The target was a chorismate mutase from Alphaproteobacteria, possibly a single domain of the full protein. The site lay mostly on helices and mixed hydrophobic and aromatic side chains with polar and charged ones.

Target sequence: MKKCRTLNEVRKNIDTIDNQIVKLLIKRSSFVLQATYFKTKKSQLIDRRRIGKIIDRVRSIAKKNKLEPIIAEKIFRRMIDQFIALETKEFSRINKKR

The starting design was a 64-residue minibinder that met the site with two helices: SDEEFIAWLRNEIRSIRRVIEELEAAGRTASPSQAAQNARIVRGLRRLKRRLERILEAEEAAQQ

Predicted complex (target, then binder):
């Protein structure tokens, strides 16, 4: 972290971090879509066991690094909801029929 | 970090292109149902590849 003497300098660092977060979301979406294209059934779009494992992992990482685990959990659950919506839309597109 | 993201984009686009080529080749000798499945996957991968290419173009333009 850069040394911050003012609120404006703190906000600039936050902006830089937000840019990095969006780039990670782009990377994540690429692999989510690749997985989607290999799915053959709509029932494969929501995998509750996989979601649970993701939440457990991110809570554990947060705890080890002194971030409240509930922060990571709530953010990841909302992100996963949005990626399921993306998967659903793309699954319909590549499997379109009459 | 922008440079790392650009490198990631280039590598990912190349990887997707290779998978497309492999699926198309496999589809030529596959059963009709397997060939149809390969074609669906390829349609999706081509859409993703185009999206990543547009992102790469925007990122490269921002580096000027």
């Amino acid at each position: 972290m850069k040394k911050c003497r003012t609120l404006n300098e703190v906000r600039k660092n936050i902006d830089t971090i937000d840019n990095q977060i969006v780039k990670l979301l782009i990377k994540r979406s690429s692999f989510v879509l690749q997985a989607t294209y290999f799915k053959t059934k709509k029932s494969q779009l929501i995998d509750r066991r996989r979601i649970g494992k993701i939440i457990d992992r991110v809570r554990s990482i947060a705890k080890k690094n002194k971030l409240e685990p509930i922060i990571a959990e709530k953010i990841f659950r909302r992100m996963i909801d949005q990626f399921i919506a993306l998967e659903t839309k793309e699954f319909s597109r590549i499997n379109k029929k009459r | 970090s922008d440079e790392e993201f650009i490198a990631w984009l280039r590598n990912e686009i190349r990887s997707i292109r290779r998978v497309i080529e492999e699926l198309e080749a496999a589809g030529r000798t596959a059963s009709p149902s397997q060939a149809a499945q390969n074609a669906r996957i390829v349609r999706g991968l081509r859409r993703l590849k185009r999206r990543l290419e547009r992102i790469l173009e925007a990122e490269e333009a921002a580096q000027q």

All structures and effects on binding here came from computation, so they are plausible guesses rather than measurements. Each design was compared with the best one so far, the parent sequence, and every replacement was in the binder.

The first design replaced I with L at position 16, and computed binding stayed about level. On the binder's first helix, isoleucine had only grazed target Q34, while leucine rested against it. The closer contact brought no clear benefit, so I16 stayed.

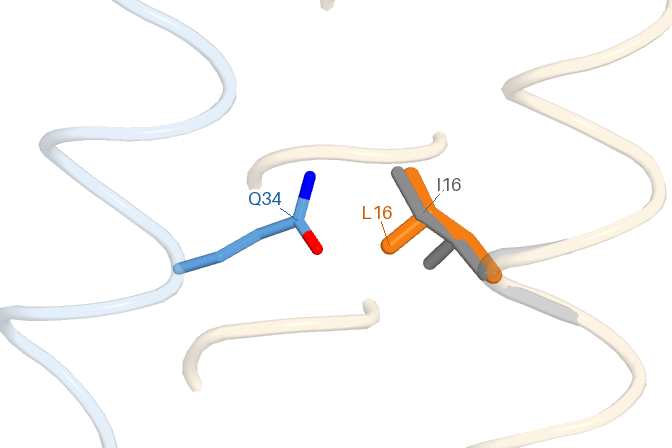
I to L at position 16 beside target Q34, with the old side chain gray, the new one orange and target residues blue. Here and below, any dashes link polar atoms that lie close in one sampled model; the text follows the consensus of the predictions, so the two can differ.

With F to E at position 5, predicted affinity decreased sharply. This first-helix phenylalanine had lain against target K23, I26 and K27, and the variant could not be placed reliably on the target. Nearby lysines might seem to invite a glutamate, but their long hydrocarbon stems, together with I26, probably formed a surface better suited to a ring.

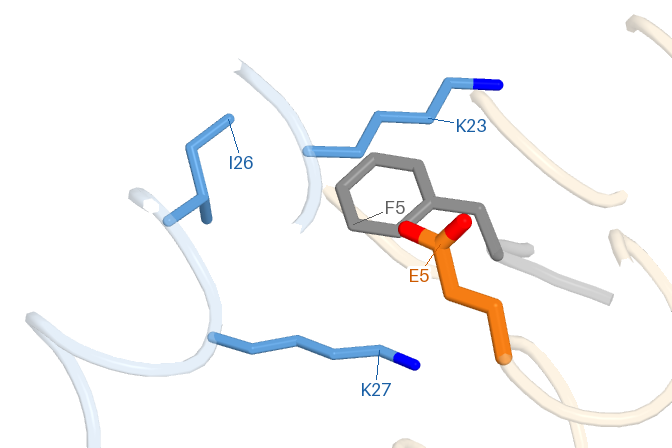
F to E at position 5, with target K23, I26 and K27.

Combining F to I at position 5 with E to R at position 12 made the modelled interaction far weaker. In the parent sequence, F5 covered its patch while E12 touched target F31 and hydrogen-bonded to target Q34. No dependable binding arrangement emerged for the variant, and the damage could not be assigned to either replacement alone.

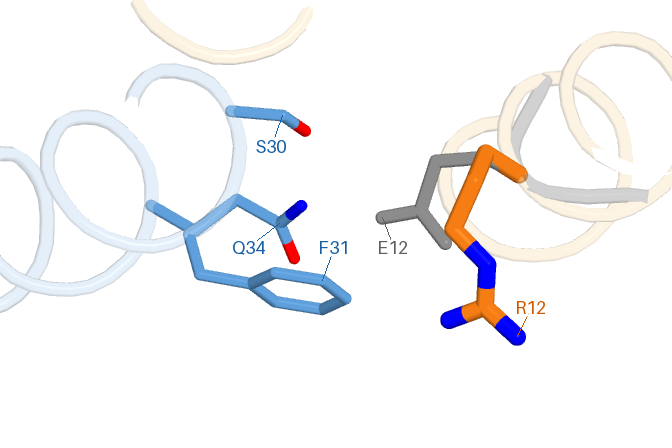
E to R at position 12, laid onto the earlier design's pose, with target S30, F31 and Q34.

Replacing I with V at position 16 made no real difference in silico. Valine, like isoleucine, only brushed target Q34, and binder L48 lost contact with target L33 at no evident cost. Position 16 seemed indifferent among these aliphatic side chains, and the parent sequence was kept.

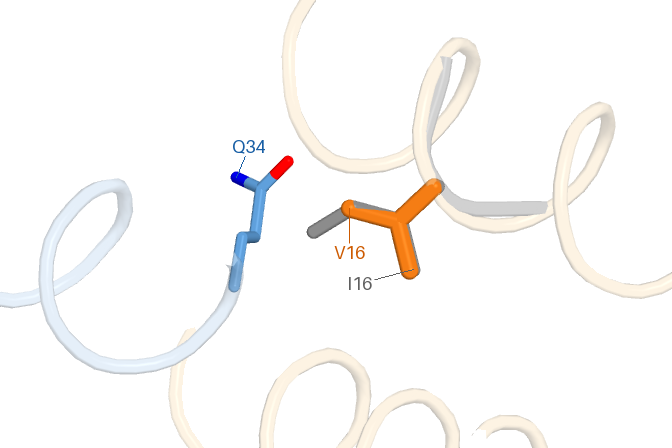
I to V at position 16, with target Q34.

After R to D at position 47, predicted affinity was essentially unchanged. On the second helix, arginine had formed a salt bridge with target E90 while lying against the like-charged target R93. Aspartate bridged to R93 instead. One ion pair apparently substituted for the other, and R47 remained.

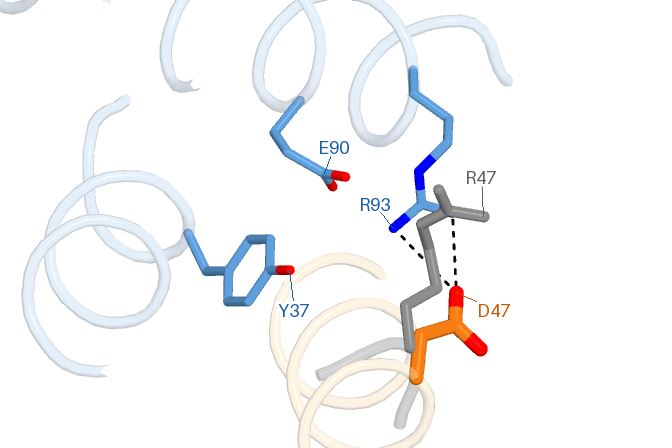
R to D at position 47, with target Y37, E90 and R93.

The design with L to I at position 45 underperformed in silico. Both side chains sat against target Y37 from the second helix, so the contacts did not explain the loss. Isoleucine branches closer to the backbone, which may have fitted less comfortably.

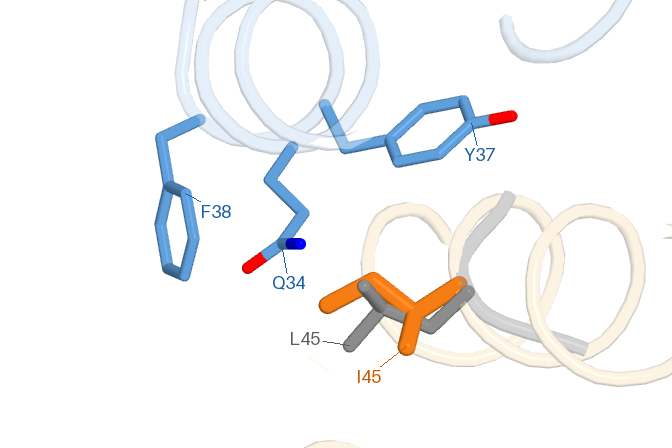
L to I at position 45, with target Q34, Y37 and F38.

With L to F at position 45, computed binding went up. Leucine had reached only target Y37, whereas phenylalanine also met Q34 and F38, suggesting that a broad ring filled this aromatic patch better. Elsewhere, binder R40 gained contact with target I94, and binder L48 lost target L33. This design became the parent sequence.

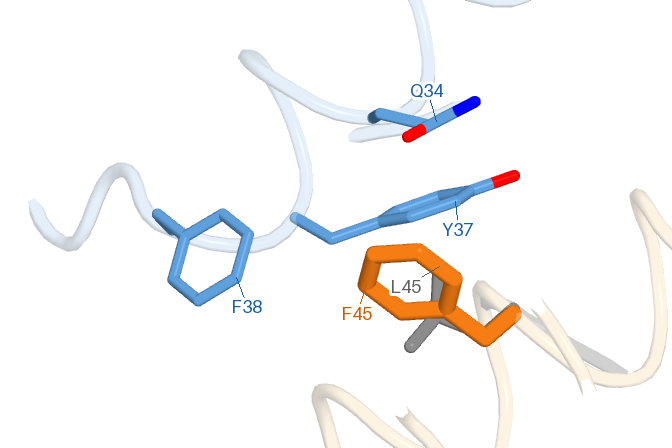
L to F at position 45, with target Q34, Y37 and F38.

Next came E to Q at position 12 together with E to K at position 59, and the modelled interface deteriorated severely. Binder E12 had engaged target F31 and Q34, while E59, on the second helix, had skimmed target K23. The variant's placement was too uncertain to read contacts from. Both replacements made the binder more positive, perhaps a liability at a lysine-rich site, but this design did not separate their effects.

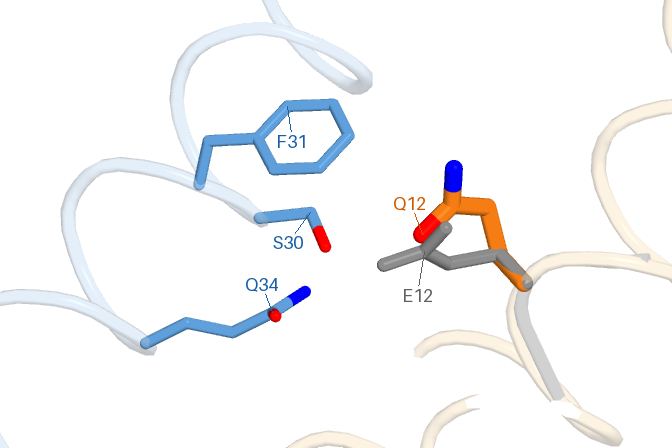
E to Q at position 12, laid onto the earlier design's pose, with target S30, F31 and Q34.

Pairing R to K at position 46 with L to A at position 48 weakened the modelled interaction. Neither residue at position 46 touched the target consistently. L48 had spanned target S30, Q34 and Y37, of which alanine kept only Y37. Binder R43 also picked up target R98, while binder R40 stopped resting on target N95. Lost leucine packing was the likelier cause, although it was not tested alone.

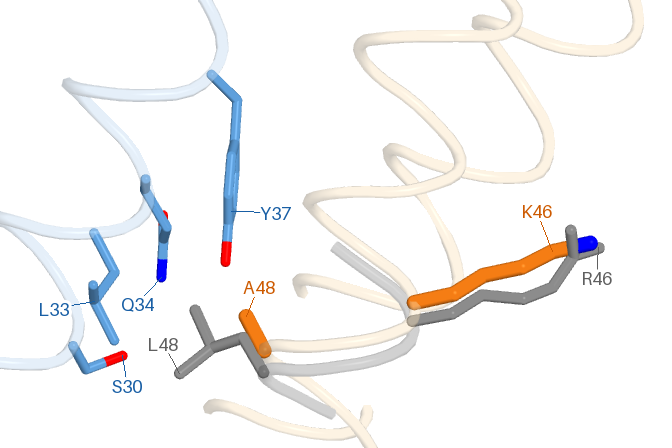
L to A at position 48 and R to K at position 46, with target S30, L33, Q34 and Y37.

When F was changed to L at position 5, computed binding went down. Leucine held on to target K23 but gave up I26 and K27, and on the other helix binder R40 lost its contacts with target I94 and N95. Hydrophobicity alone seemed insufficient without the ring's breadth.

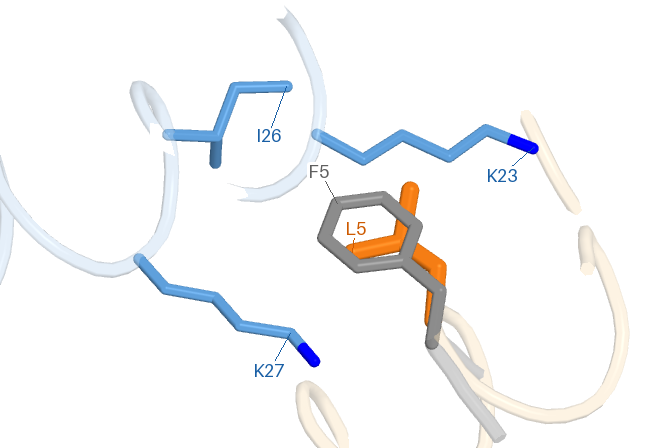
F to L at position 5, with target K23, I26 and K27.

Replacing N with D at position 11 left predicted affinity about where it was. Neither side chain made lasting contact with the target from this first-helix position, which probably explained why the added charge mattered little. The replacement was not carried forward.

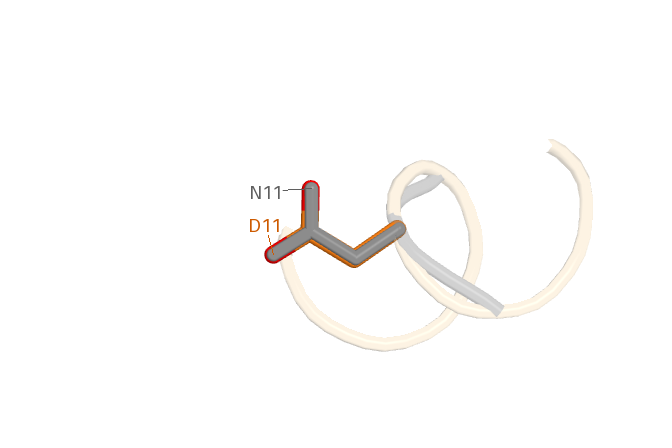
N to D at position 11, with no target residue close enough to be drawn.

With F to G at position 45, the modelled interface deteriorated. The ring's packing against target Q34, Y37 and F38 shrank to a faint touch on Y37. Binder E12 lost its packing with target F31, and binder R40 lost both target I94 and its hydrogen bond to N95, although binder R47 gained packing against target E90. Glycine presumably left the patch uncovered and may also have loosened the helix.

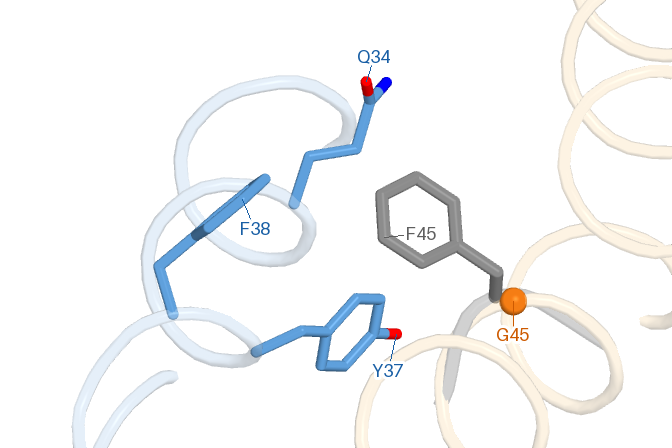
F to G at position 45, with target Q34, Y37 and F38.

A design carrying Q to N at position 37 and R to W at position 51 outperformed the parent sequence in silico. Both positions lay on the second helix, and binder residue 37 scarcely reached target T40 before or after. R51 had hydrogen-bonded to target S29 in the parent sequence, whereas tryptophan lay against both I26 and S29. New hydrogen bonds also joined binder E12 to target S30 and binder R40 to the backbone of target Y37. Burial of I26 by the large ring was a plausible explanation, but neither replacement was isolated. Both entered the parent sequence.

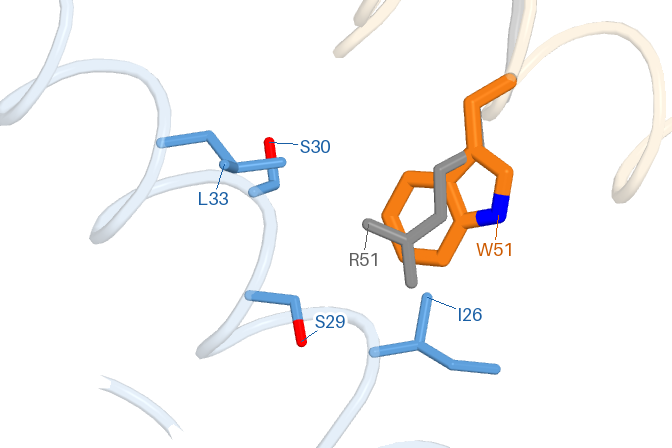
R to W at position 51, with target I26, S29, S30 and L33.

Changing Q to L at position 63 had no appreciable effect on computed binding. Near the end of the second helix, neither residue found a regular partner on the target, so the extra hydrophobic surface apparently went unused. Q63 was retained.

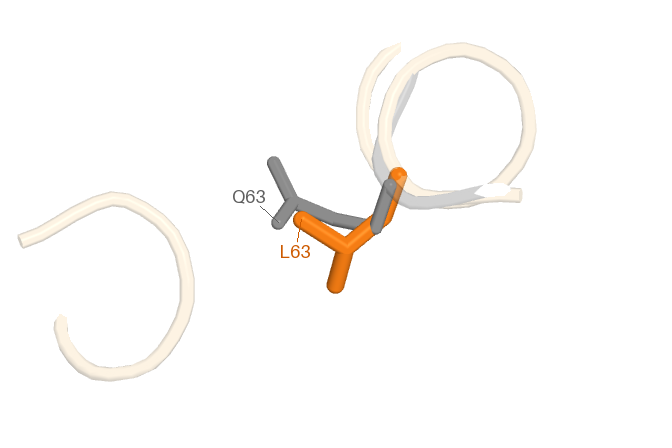
Q to L at position 63, with no target residue close enough to be drawn.

When F to L at position 5 was combined with I to N at position 55, predicted affinity decreased steeply. Leucine again kept only target K23, and asparagine hardly reached target I26, which I55 had covered from the second helix. The fall was larger than with L5 alone, hinting that I55 mattered too, although the parent sequence had changed in between.

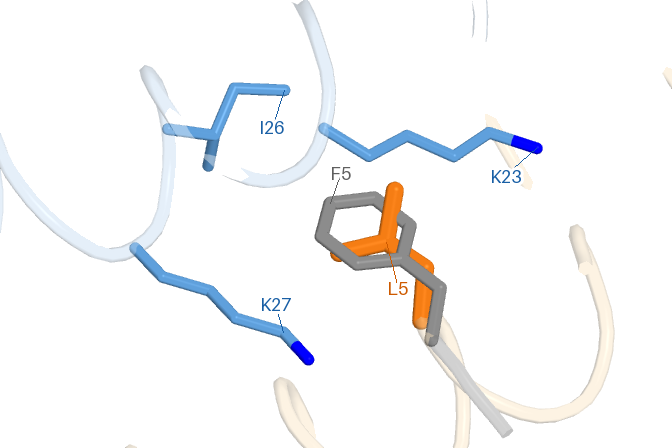
F to L at position 5, with target K23, I26 and K27.

On its own, E to Q at position 12 left the modelled interaction about as strong as before. Glutamate had hydrogen-bonded to target S30 and Q34 and leaned on F31, while glutamine touched them only lightly, so those contacts seemed dispensable here. This pointed to K59, or the combination, in the earlier paired loss, though that design had a different parent sequence. E12 was kept.

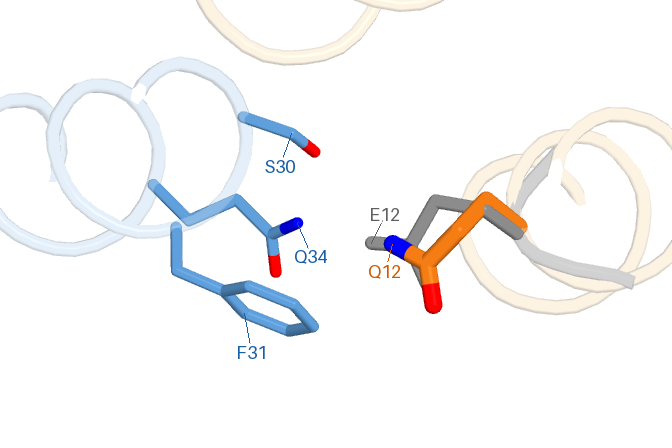
E to Q at position 12, with target S30, F31 and Q34.

The best design overall carried Q to N at position 37, L to F at position 45 and R to W at position 51. It far outperformed the start in silico, and its interface was predicted with confidence.

Final sequence: SDEEFIAWLRNEIRSIRRVIEELEAAGRTASPSQAANNARIVRGFRRLKRWLERILEAEEAAQQ

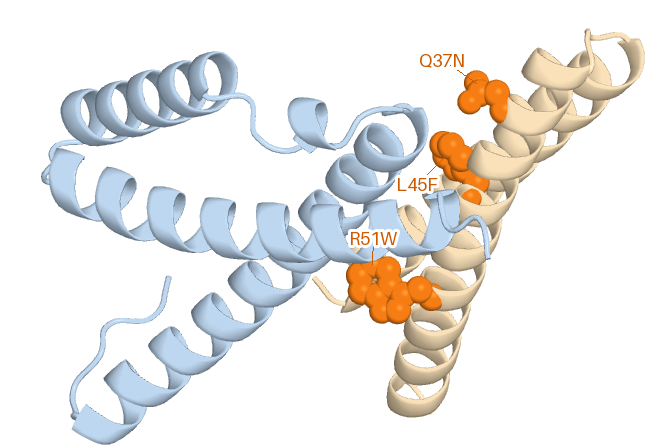
The whole final complex, with the target pale blue, the binder pale orange and the side chains that differ from the start as orange spheres.

The predictions favored broad hydrophobic side chains on both binder helices. Phenylalanine was the best residue tried at position 5, against target K23, I26 and K27, and at position 45, against target Q34, Y37 and F38. Paired replacements gave less direct support for leucine at 48 across target S30, Q34 and Y37, and for tryptophan at 51 (introduced with N37) and isoleucine at 55, both on target I26. Binder W8 and I41 extended this surface but were never varied.

Around that core, binder D2 paired with target K23, and binder R40, R43 and G44 supplied hydrogen bonds, all likewise untested. The predictions tolerated R or D at position 47, E or Q at 12 as a lone replacement, and the changes tried at 11, 16 and 63. They argued against shrinking or charging position 5, placing isoleucine or glycine at 45 and, more tentatively, trimming 48, making 55 polar or adding positive charge near the target's lysines.